How can a nanobody hold a surface that mixes charged, aromatic and small hydrophobic side chains across strands, helices and loops? Any polar group it buries gives up water and needs a new partner. The target here is the transcription regulator TrmB N-terminal domain-containing protein from Candidatus Marsarchaeota.

Target sequence: MKRDITKPNATCLDLLCYLYSLTQLDLEVLLALLKRQGATLDELALVVKRDRTTVFRSLQKLVSAGLCHKEAVGRREGGYYHVYSAASKDRIKTLCETRIDEITNRLKKLVQNLDSELESFTR

Starting nanobody (VHH): QVQLVESGGGLVQPGGSLRLSCAASGFTFDDYAMNWVRQPPGKGLEWVSAILSNGSQTYYADSVEGRFTIIRDNDKKMVYLQMTSLKTEDTAVYYCARVAGSDSDDDLDALDPEGQGTQVTVSS

Here is the predicted structure of the unmutated complex.
Amino acid sequence: MKRDITKPNATCLDLLCYLYSLTQLDLEVLLALLKRQGATLDELALVVKRDRTTVFRSLQKLVSAGLCHKEAVGRREGGYYHVYSAASKDRIKTLCETRIDEITNRLKKLVQNLDSELESFTR
Amino acid sequence: QVQLVESGGGLVQPGGSLRLSCAASGFTFDDYAMNWVRQPPGKGLEWVSAILSNGSQTYYADSVEGRFTIIRDNDKKMVYLQMTSLKTEDTAVYYCARVAGSDSDDDLDALDPEGQGTQVTVSS
Repeated sequence: MKRDITKPNATCLDLLCYLYSLTQLDLEVLLALLKRQGATLDELALVVKRDRTTVFRSLQKLVSAGLCHKEAVGRREGGYYHVYSAASKDRIKTLCETRIDEITNRLKKLVQNLDSELESFTR
Repeated sequence: QVQLVESGGGLVQPGGSLRLSCAASGFTFDDYAMNWVRQPPGKGLEWVSAILSNGSQTYYADSVEGRFTIIRDNDKKMVYLQMTSLKTEDTAVYYCARVAGSDSDDDLDALDPEGQGTQVTVSS
């Protein structure tokens, strides 16, 4: 799926996919959690219609990016299990702002070296 | 520095009511589920109730369902436990807790009490 953030009709979903290199499944899992917080891995797998292992990999990626987090809750019969929730909308905005700064600084660095690298590659 | 400060305990007769409070600081409270756990005299910790970070879902142990209500106020960084129809077996020290992290979905994280707890005694 193409994500062209420079087009005038780009959306916040295109931005998230661009900033965090999300696959279509990653986006579907995140959107499912934005609609309903506190889902188990098995519940998410049913919602997005993918196997448990594939969904778990997407969840790990989203948690690592800070877009989701897992929460521990008790069972009615005792013990604990995990559910997943999307980060708050304000937190996602802050994460995006931070990520934009990181990418911008790296792009500026690459441009600073452009002349010397182009000369090197054209010899 | 995570701090969880419980209050509102006391001595109450069977059938009575209490509201416990937990004041939280030192972490991003809005991103964590909050749990109540309790320690009956001479026994280990047992889980009582949980509420998700945004308050969208609540969970209860079978022994308290229908009698206890967990509430949170993210603006005030507070979690509460409204207890009604108290029984002598509800006598315990009550703690609020959050998950002390693990990265694996297969691991059970410990719900570690951070504060001193608040004593609830249900006695005639």

All structures and binding effects in this ranked series of variants are computed, and none is measured. Each step makes substitutions in the incumbent, the best binder so far. Residues belong to the binder unless marked as the target's, and numbering is sequential rather than by an antibody scheme.

Problem: True or false: relative to the starting design, D31A+Y32W would favor binding to the target.

Solution: False; predicted binding is about the same. Neither version settles into a reliable position on the target, so contacts cannot explain why losing a charge and enlarging a ring matter so little together. The start remains the incumbent.

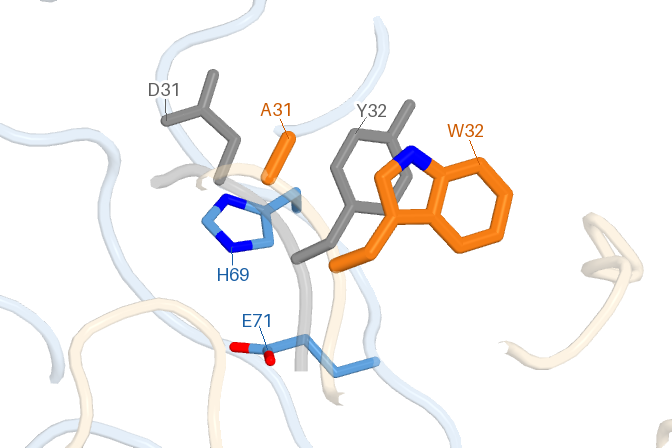
D31A+Y32W near target H69 and E71, with old side chains gray, new ones orange and target residues blue, as in every close-up. Throughout, dashed lines are the polar contacts of just the one model drawn; only those that persist from model to model count as bonds in the text.

Problem: Might you tell me whether D31T+N35Y makes this a weaker binder?

Solution: Yes, it is predicted to be weaker, and the pair is set aside. An acid becomes neutral and a small amide becomes a bulky phenol, but the placement is too uncertain to blame either.

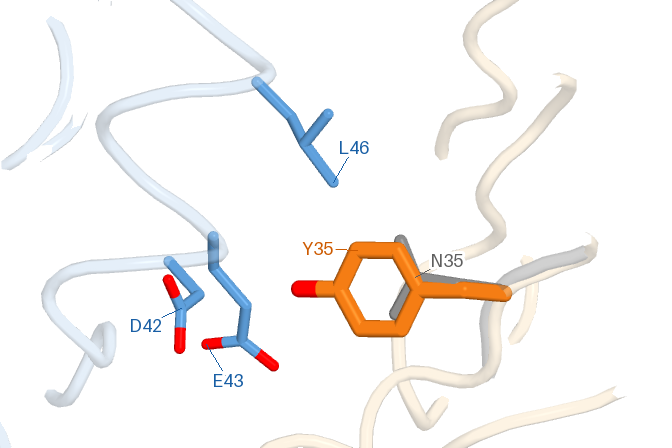
N35Y near target D42, E43 and L46, with the old binder laid onto the new pose.

Problem: Any binding penalty from D31N+A50V?

Solution: Yes, a predicted penalty, so the incumbent stays. Asparagine removes a charge and valine adds branched bulk. With no dependable complex before or after, the cause is unresolved.

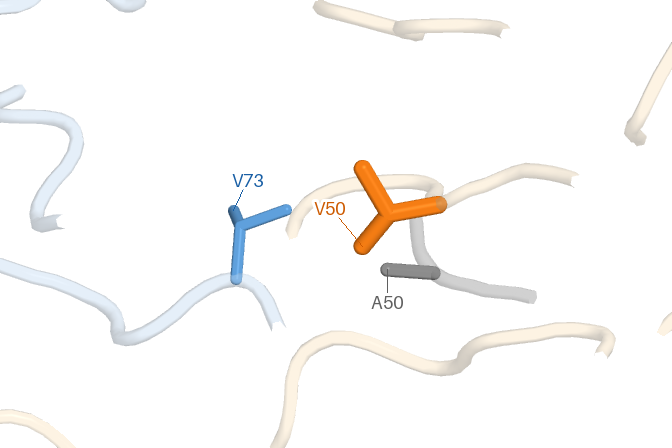
A50V beside target V73.

Problem: Does Q57F+L111I compromise recognition of the target?

Solution: No, modelled recognition is essentially unaffected. One substitution trades an amide for a ring and the other moves a methyl branch. The binder still has no well-defined position, and neither is kept.

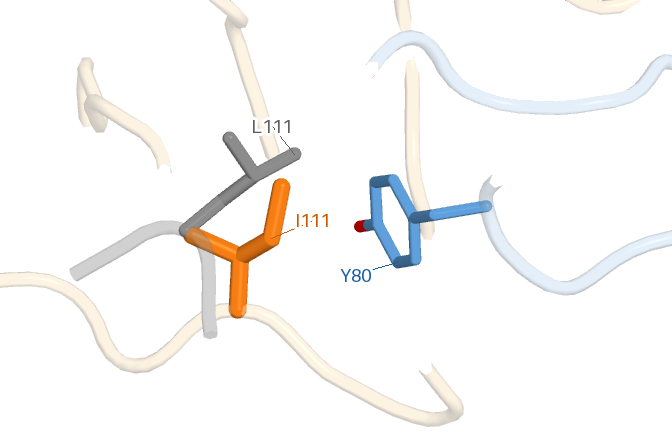
L111I beside target Y80.

Problem: Does D31N+L52K impair binding to the target?

Solution: Yes, computed binding is impaired, and the start stands. D31N now appears in two losing pairs, but it is never tested alone, and no trustworthy contacts separate its effect from that of the new lysine.

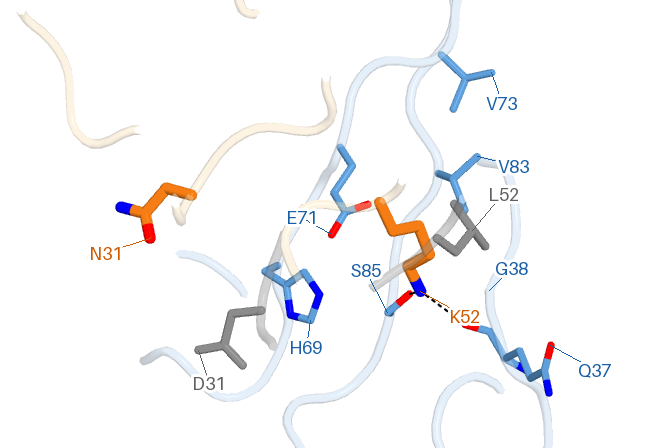
D31N+L52K with target Q37, G38, H69, E71, V73, V83 and S85.

Problem: I'm tempted to drop Q57K+G101V+D107G. Would that mean missing a better binder?

Solution: Yes, keep it; it is predicted to bind better and becomes the incumbent. The binder now takes a definite position. V101 packs against target K70, G107 grazes target Y80, and K57 sits near target R36, a like charge. Valine may help by adding nonpolar surface and stiffening the long binding loop, though the three substitutions cannot be judged separately.

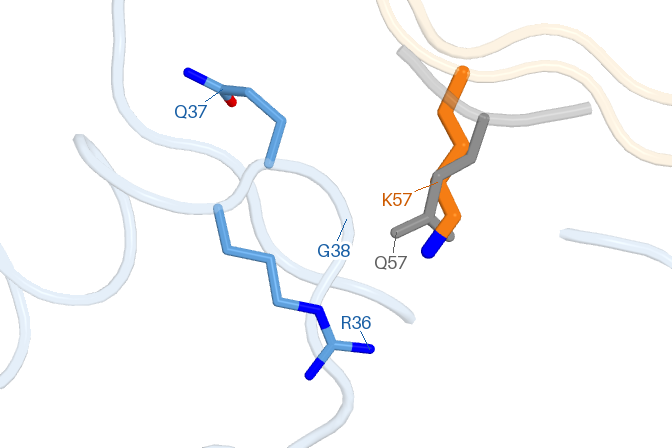
Q57K with target R36, Q37 and G38.

Problem: True or false: relative to the incumbent, Y59F+G107A would favor binding.

Solution: True, by prediction, and both are carried forward. F59 rests on target V73 as tyrosine did, while A107 brushes target R75 as well as Y80. Elsewhere, N35, A50 and L52 gain packing against target Y80, V73 and Q37 respectively, and S53 loses a hydrogen bond to target H69. The benefit may come from closer overall seating, since the substituted positions change their own contacts little.

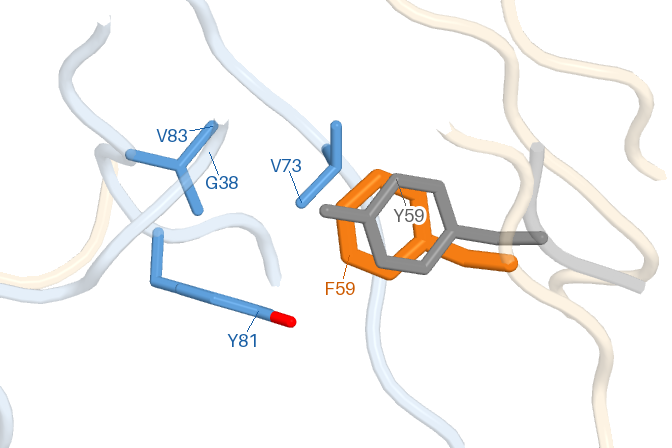
Y59F with target G38, V73, Y81 and V83.

Problem: I wonder whether S53D+V101T makes this a weaker binder?

Solution: Yes, far weaker in the prediction, and it is rejected. In the incumbent, S53 hydrogen-bonds to target E71, and V101 packs against target K70, E71 and H82. The variant has no reliable placement. Aspartate would face another acid, and threonine would put a hydroxyl where a methyl packs, so either could be responsible.

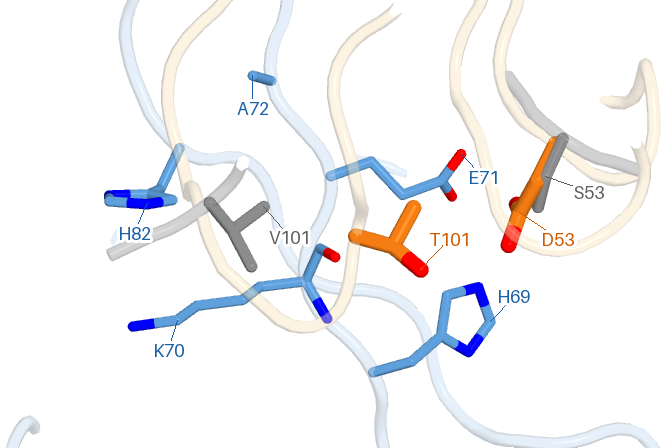
S53D+V101T laid onto the incumbent's pose, with target H69, K70, E71, A72 and H82.

Problem: Any binding penalty from N35W+D105L?

Solution: Yes, a large predicted one, so the incumbent holds. N35 hydrogen-bonds to the backbone of target A72 and G74 and lies against target Y80. D105 forms a salt bridge with target R52, hydrogen-bonds to target Y84 and packs against target L41 and F56. Leucine cannot replace those polar bonds, and tryptophan may be too large for its place; either could explain why the variant lacks a dependable fit.

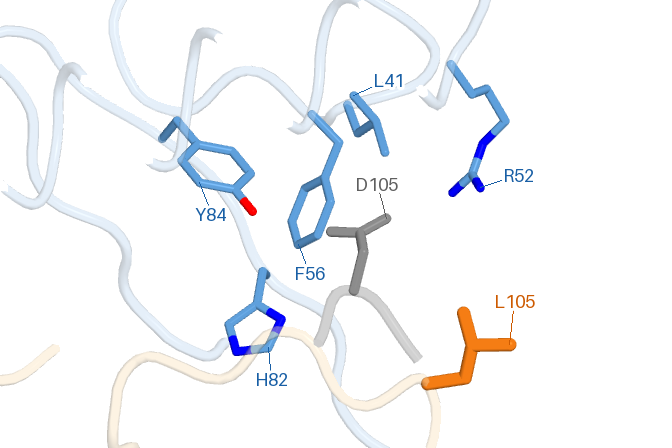
D105L laid onto the incumbent's pose, with target L41, R52, F56, H82 and Y84.

Problem: Does D103Y+S104D+L111F compromise recognition of the target?

Solution: Yes, modelled recognition is severely compromised, and none is kept. Beforehand, D103 only skims target F56, Q60 and K70, S104 makes a backbone hydrogen bond with target H82, and L111 grazes target Y80. Afterwards the placement is uncertain. Such modest contacts hardly explain the loss, although two rings and a relocated charge might reshape the loop.

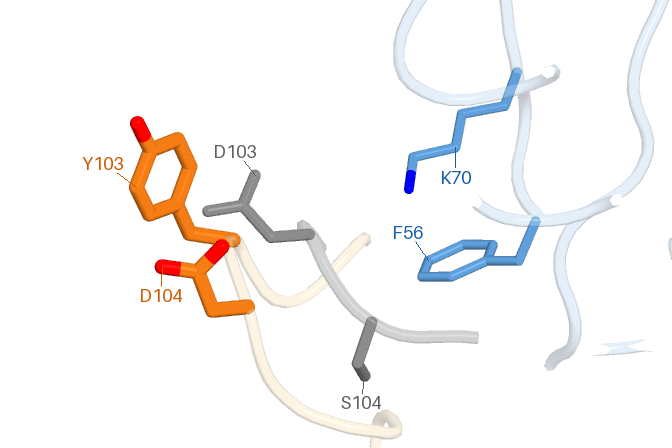
D103Y+S104D laid onto the incumbent's pose, with target F56 and K70.

Problem: Does A107D+L111P impair binding to the target?

Solution: No, it improves predicted binding and gives a new incumbent. Two glancing contacts become definite: D107, the starting residue restored, forms a salt bridge with target R75, and P111 packs against target Y80. A110 also settles on that ring, and the backbone hydrogen bond to target H82 passes from S104 to D106. Charge pairing and proline's restraint of the loop are both plausible contributors.

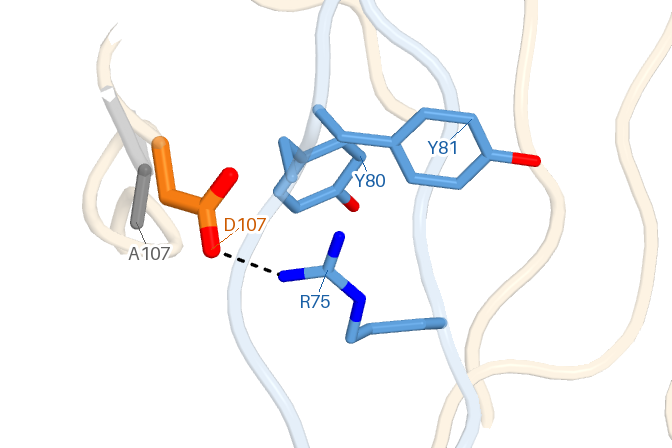
A107D with target R75, Y80 and Y81.

Problem: I'm tempted to drop K57A+F59L. Would I miss a better binder?

Solution: No, drop it; computed binding declines sharply. Despite lying near target R36, K57 hydrogen-bonds to the backbone of target G38, whereas alanine makes no lasting contact. L59 still meets target V73, but D62 loses its salt bridge with target R76. The smaller side chains may loosen this whole flank, outweighing any relief from repulsion.

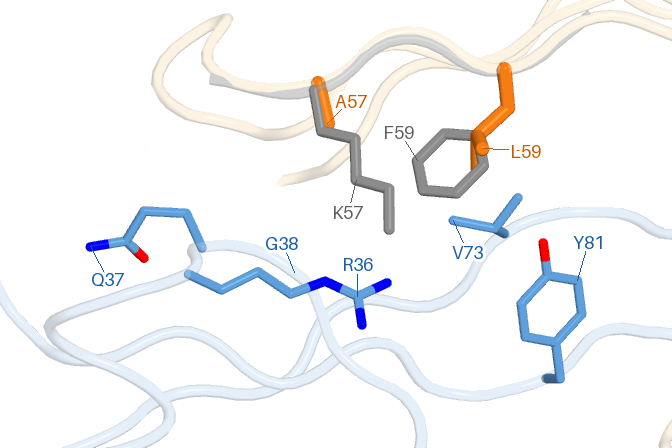
K57A+F59L with target R36, Q37, G38, V73 and Y81.

Problem: True or false: relative to the incumbent, D103T+D105S would favor binding.

Solution: False; it is expected to disfavor binding strongly and is discarded. D103 makes a backbone hydrogen bond with target K70, and D105 engages target L41, R52, F56 and Y84, while the variant cannot be placed reliably. Serine is short and uncharged, so it cannot keep the salt bridge. Both pairs that replace D105 fare very badly, which suggests its carboxylate matters.

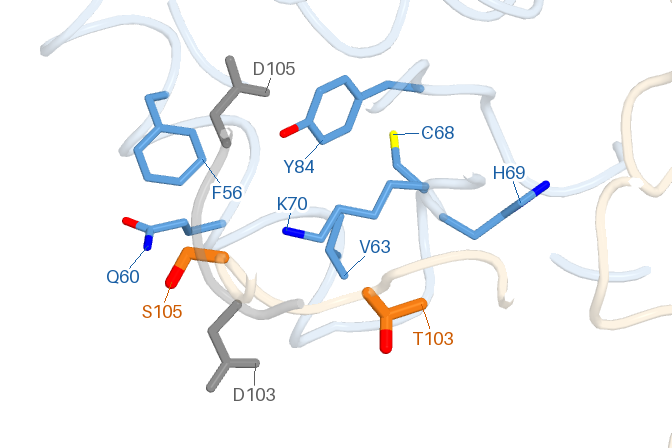
D103T+D105S laid onto the incumbent's pose, with target F56, Q60, V63, C68, H69, K70 and Y84.

Problem: Could you tell me whether K57H+D103W makes this a weaker binder?

Solution: Yes, a weaker one by prediction, so the incumbent stays. W103 keeps the backbone bond to target K70 and adds packing against target Q60. H57 leans on target Q37, giving up lysine's bond to target G38, and S56 loses its own contact with target Q37. The new packing apparently fails to repay what is lost.

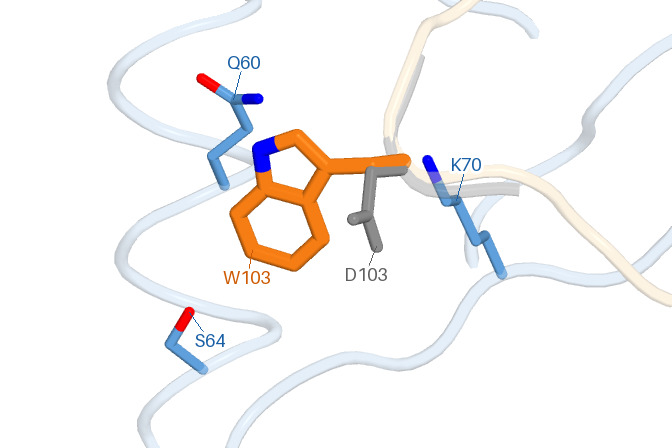
D103W with target Q60, S64 and K70.

Problem: Any binding penalty from Y32R+D103S?

Solution: Yes, a computed penalty, and neither is adopted. R32 only brushes target E71, as tyrosine does, S103 retains the backbone bond to target K70, and S53 regains its hydrogen bond to target H69. These contacts do not explain the decline. Making the binder more positive near a site rich in basic residues is one possible cause.

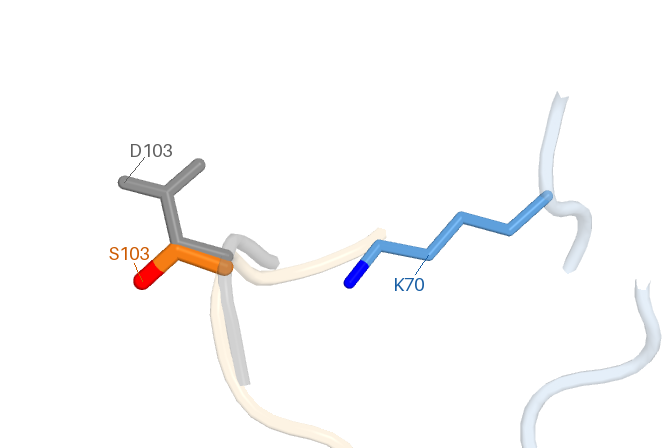
D103S beside target K70.

Problem: Does N35F+S56N compromise recognition of the target?

Solution: Yes, predicted recognition suffers greatly, and the incumbent is unchanged. N35 hydrogen-bonds to the backbone of target G74 and meets target Y80, while S56 rests on target Q37. The variant finds no convincing position. Phenylalanine cannot make asparagine's bond, and every aromatic tried at 35 belongs to a losing pair, which hints at a tight, polar space.

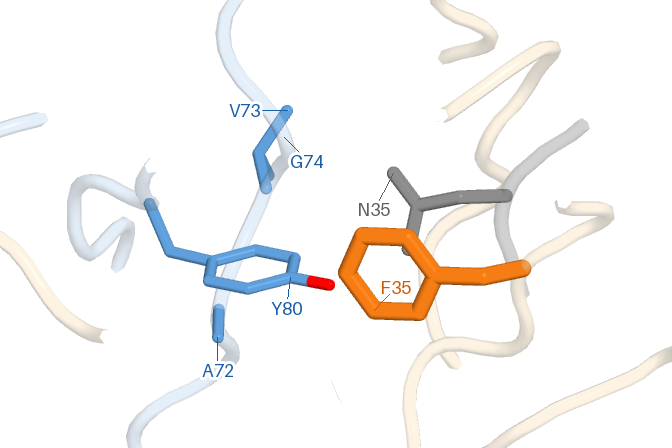
N35F with target A72, V73, G74 and Y80.

Problem: Does L108Y+A110K impair binding to the target?

Solution: Yes, modelled binding is badly impaired, and the pair is left out. L108 pairs its backbone with that of target Y80 and packs against target Y80 and H82. Y108 instead lies against target R75, Y80 and Y81 without that bond. K110 loses alanine's contact with target Y80, and D106 loses its backbone bond to target H82. The larger side chains probably push the loop out of register.

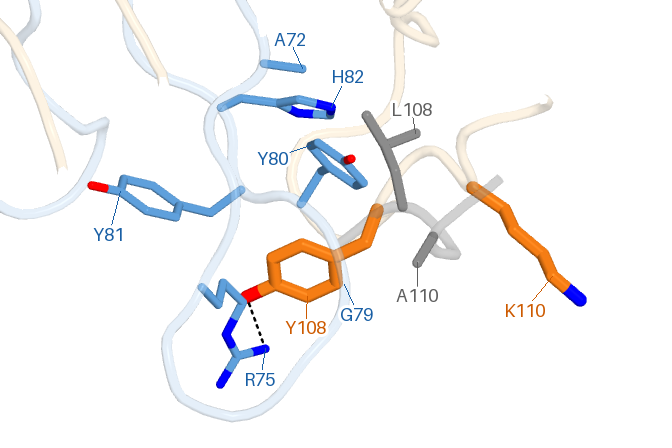
L108Y+A110K with target A72, R75, G79, Y80, Y81 and H82.

The best design overall is the incumbent left by the A107D+L111P step, which differs from the start by Q57K+Y59F+G101V+L111P. Its predicted binding is far better than the start's, and its modelled interface is moderately confident.

Final sequence: QVQLVESGGGLVQPGGSLRLSCAASGFTFDDYAMNWVRQPPGKGLEWVSAILSNGSKTFYADSVEGRFTIIRDNDKKMVYLQMTSLKTEDTAVYYCARVAVSDSDDDLDAPDPEGQGTQVTVSS

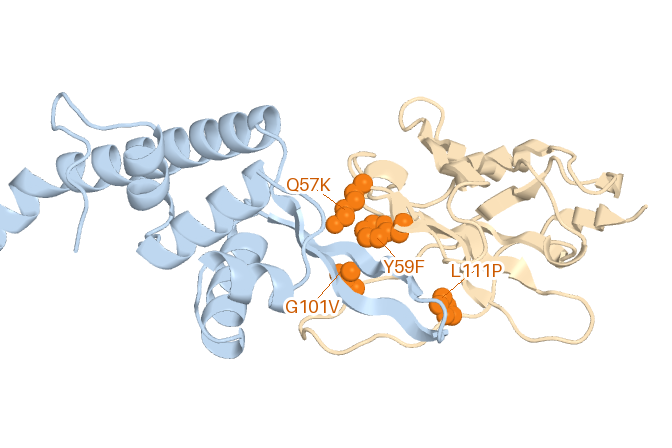
The final complex, with the target pale blue, the binder pale orange and side chains that differ from the start as orange spheres.

What does this target want? The predictions favor a long binding loop that hydrogen-bonds through backbone groups to target K70, Y80 and H82. Compact nonpolar side chains support it: V101 against target K70, E71 and H82, and V99, L108, A110 and P111 around target Y80. They also favor acids facing arginines, with D105, D107 and D62 paired to target R52, R75 and R76 respectively.

Outside that loop, the favored design has small polar residues at 35 and 53 to bond with target G74 and E71, A50 and an aromatic F59 over target V73, and K57 reaching the backbone of target G38.

Because substitutions always come in groups, the warnings are inferences. The predictions argue against aromatics at 35, an acid at 53, replacing the aspartates at 103 and 105, shrinking 57 and 59 together, and adding bulk at 108 and 110 at the expense of backbone hydrogen bonds.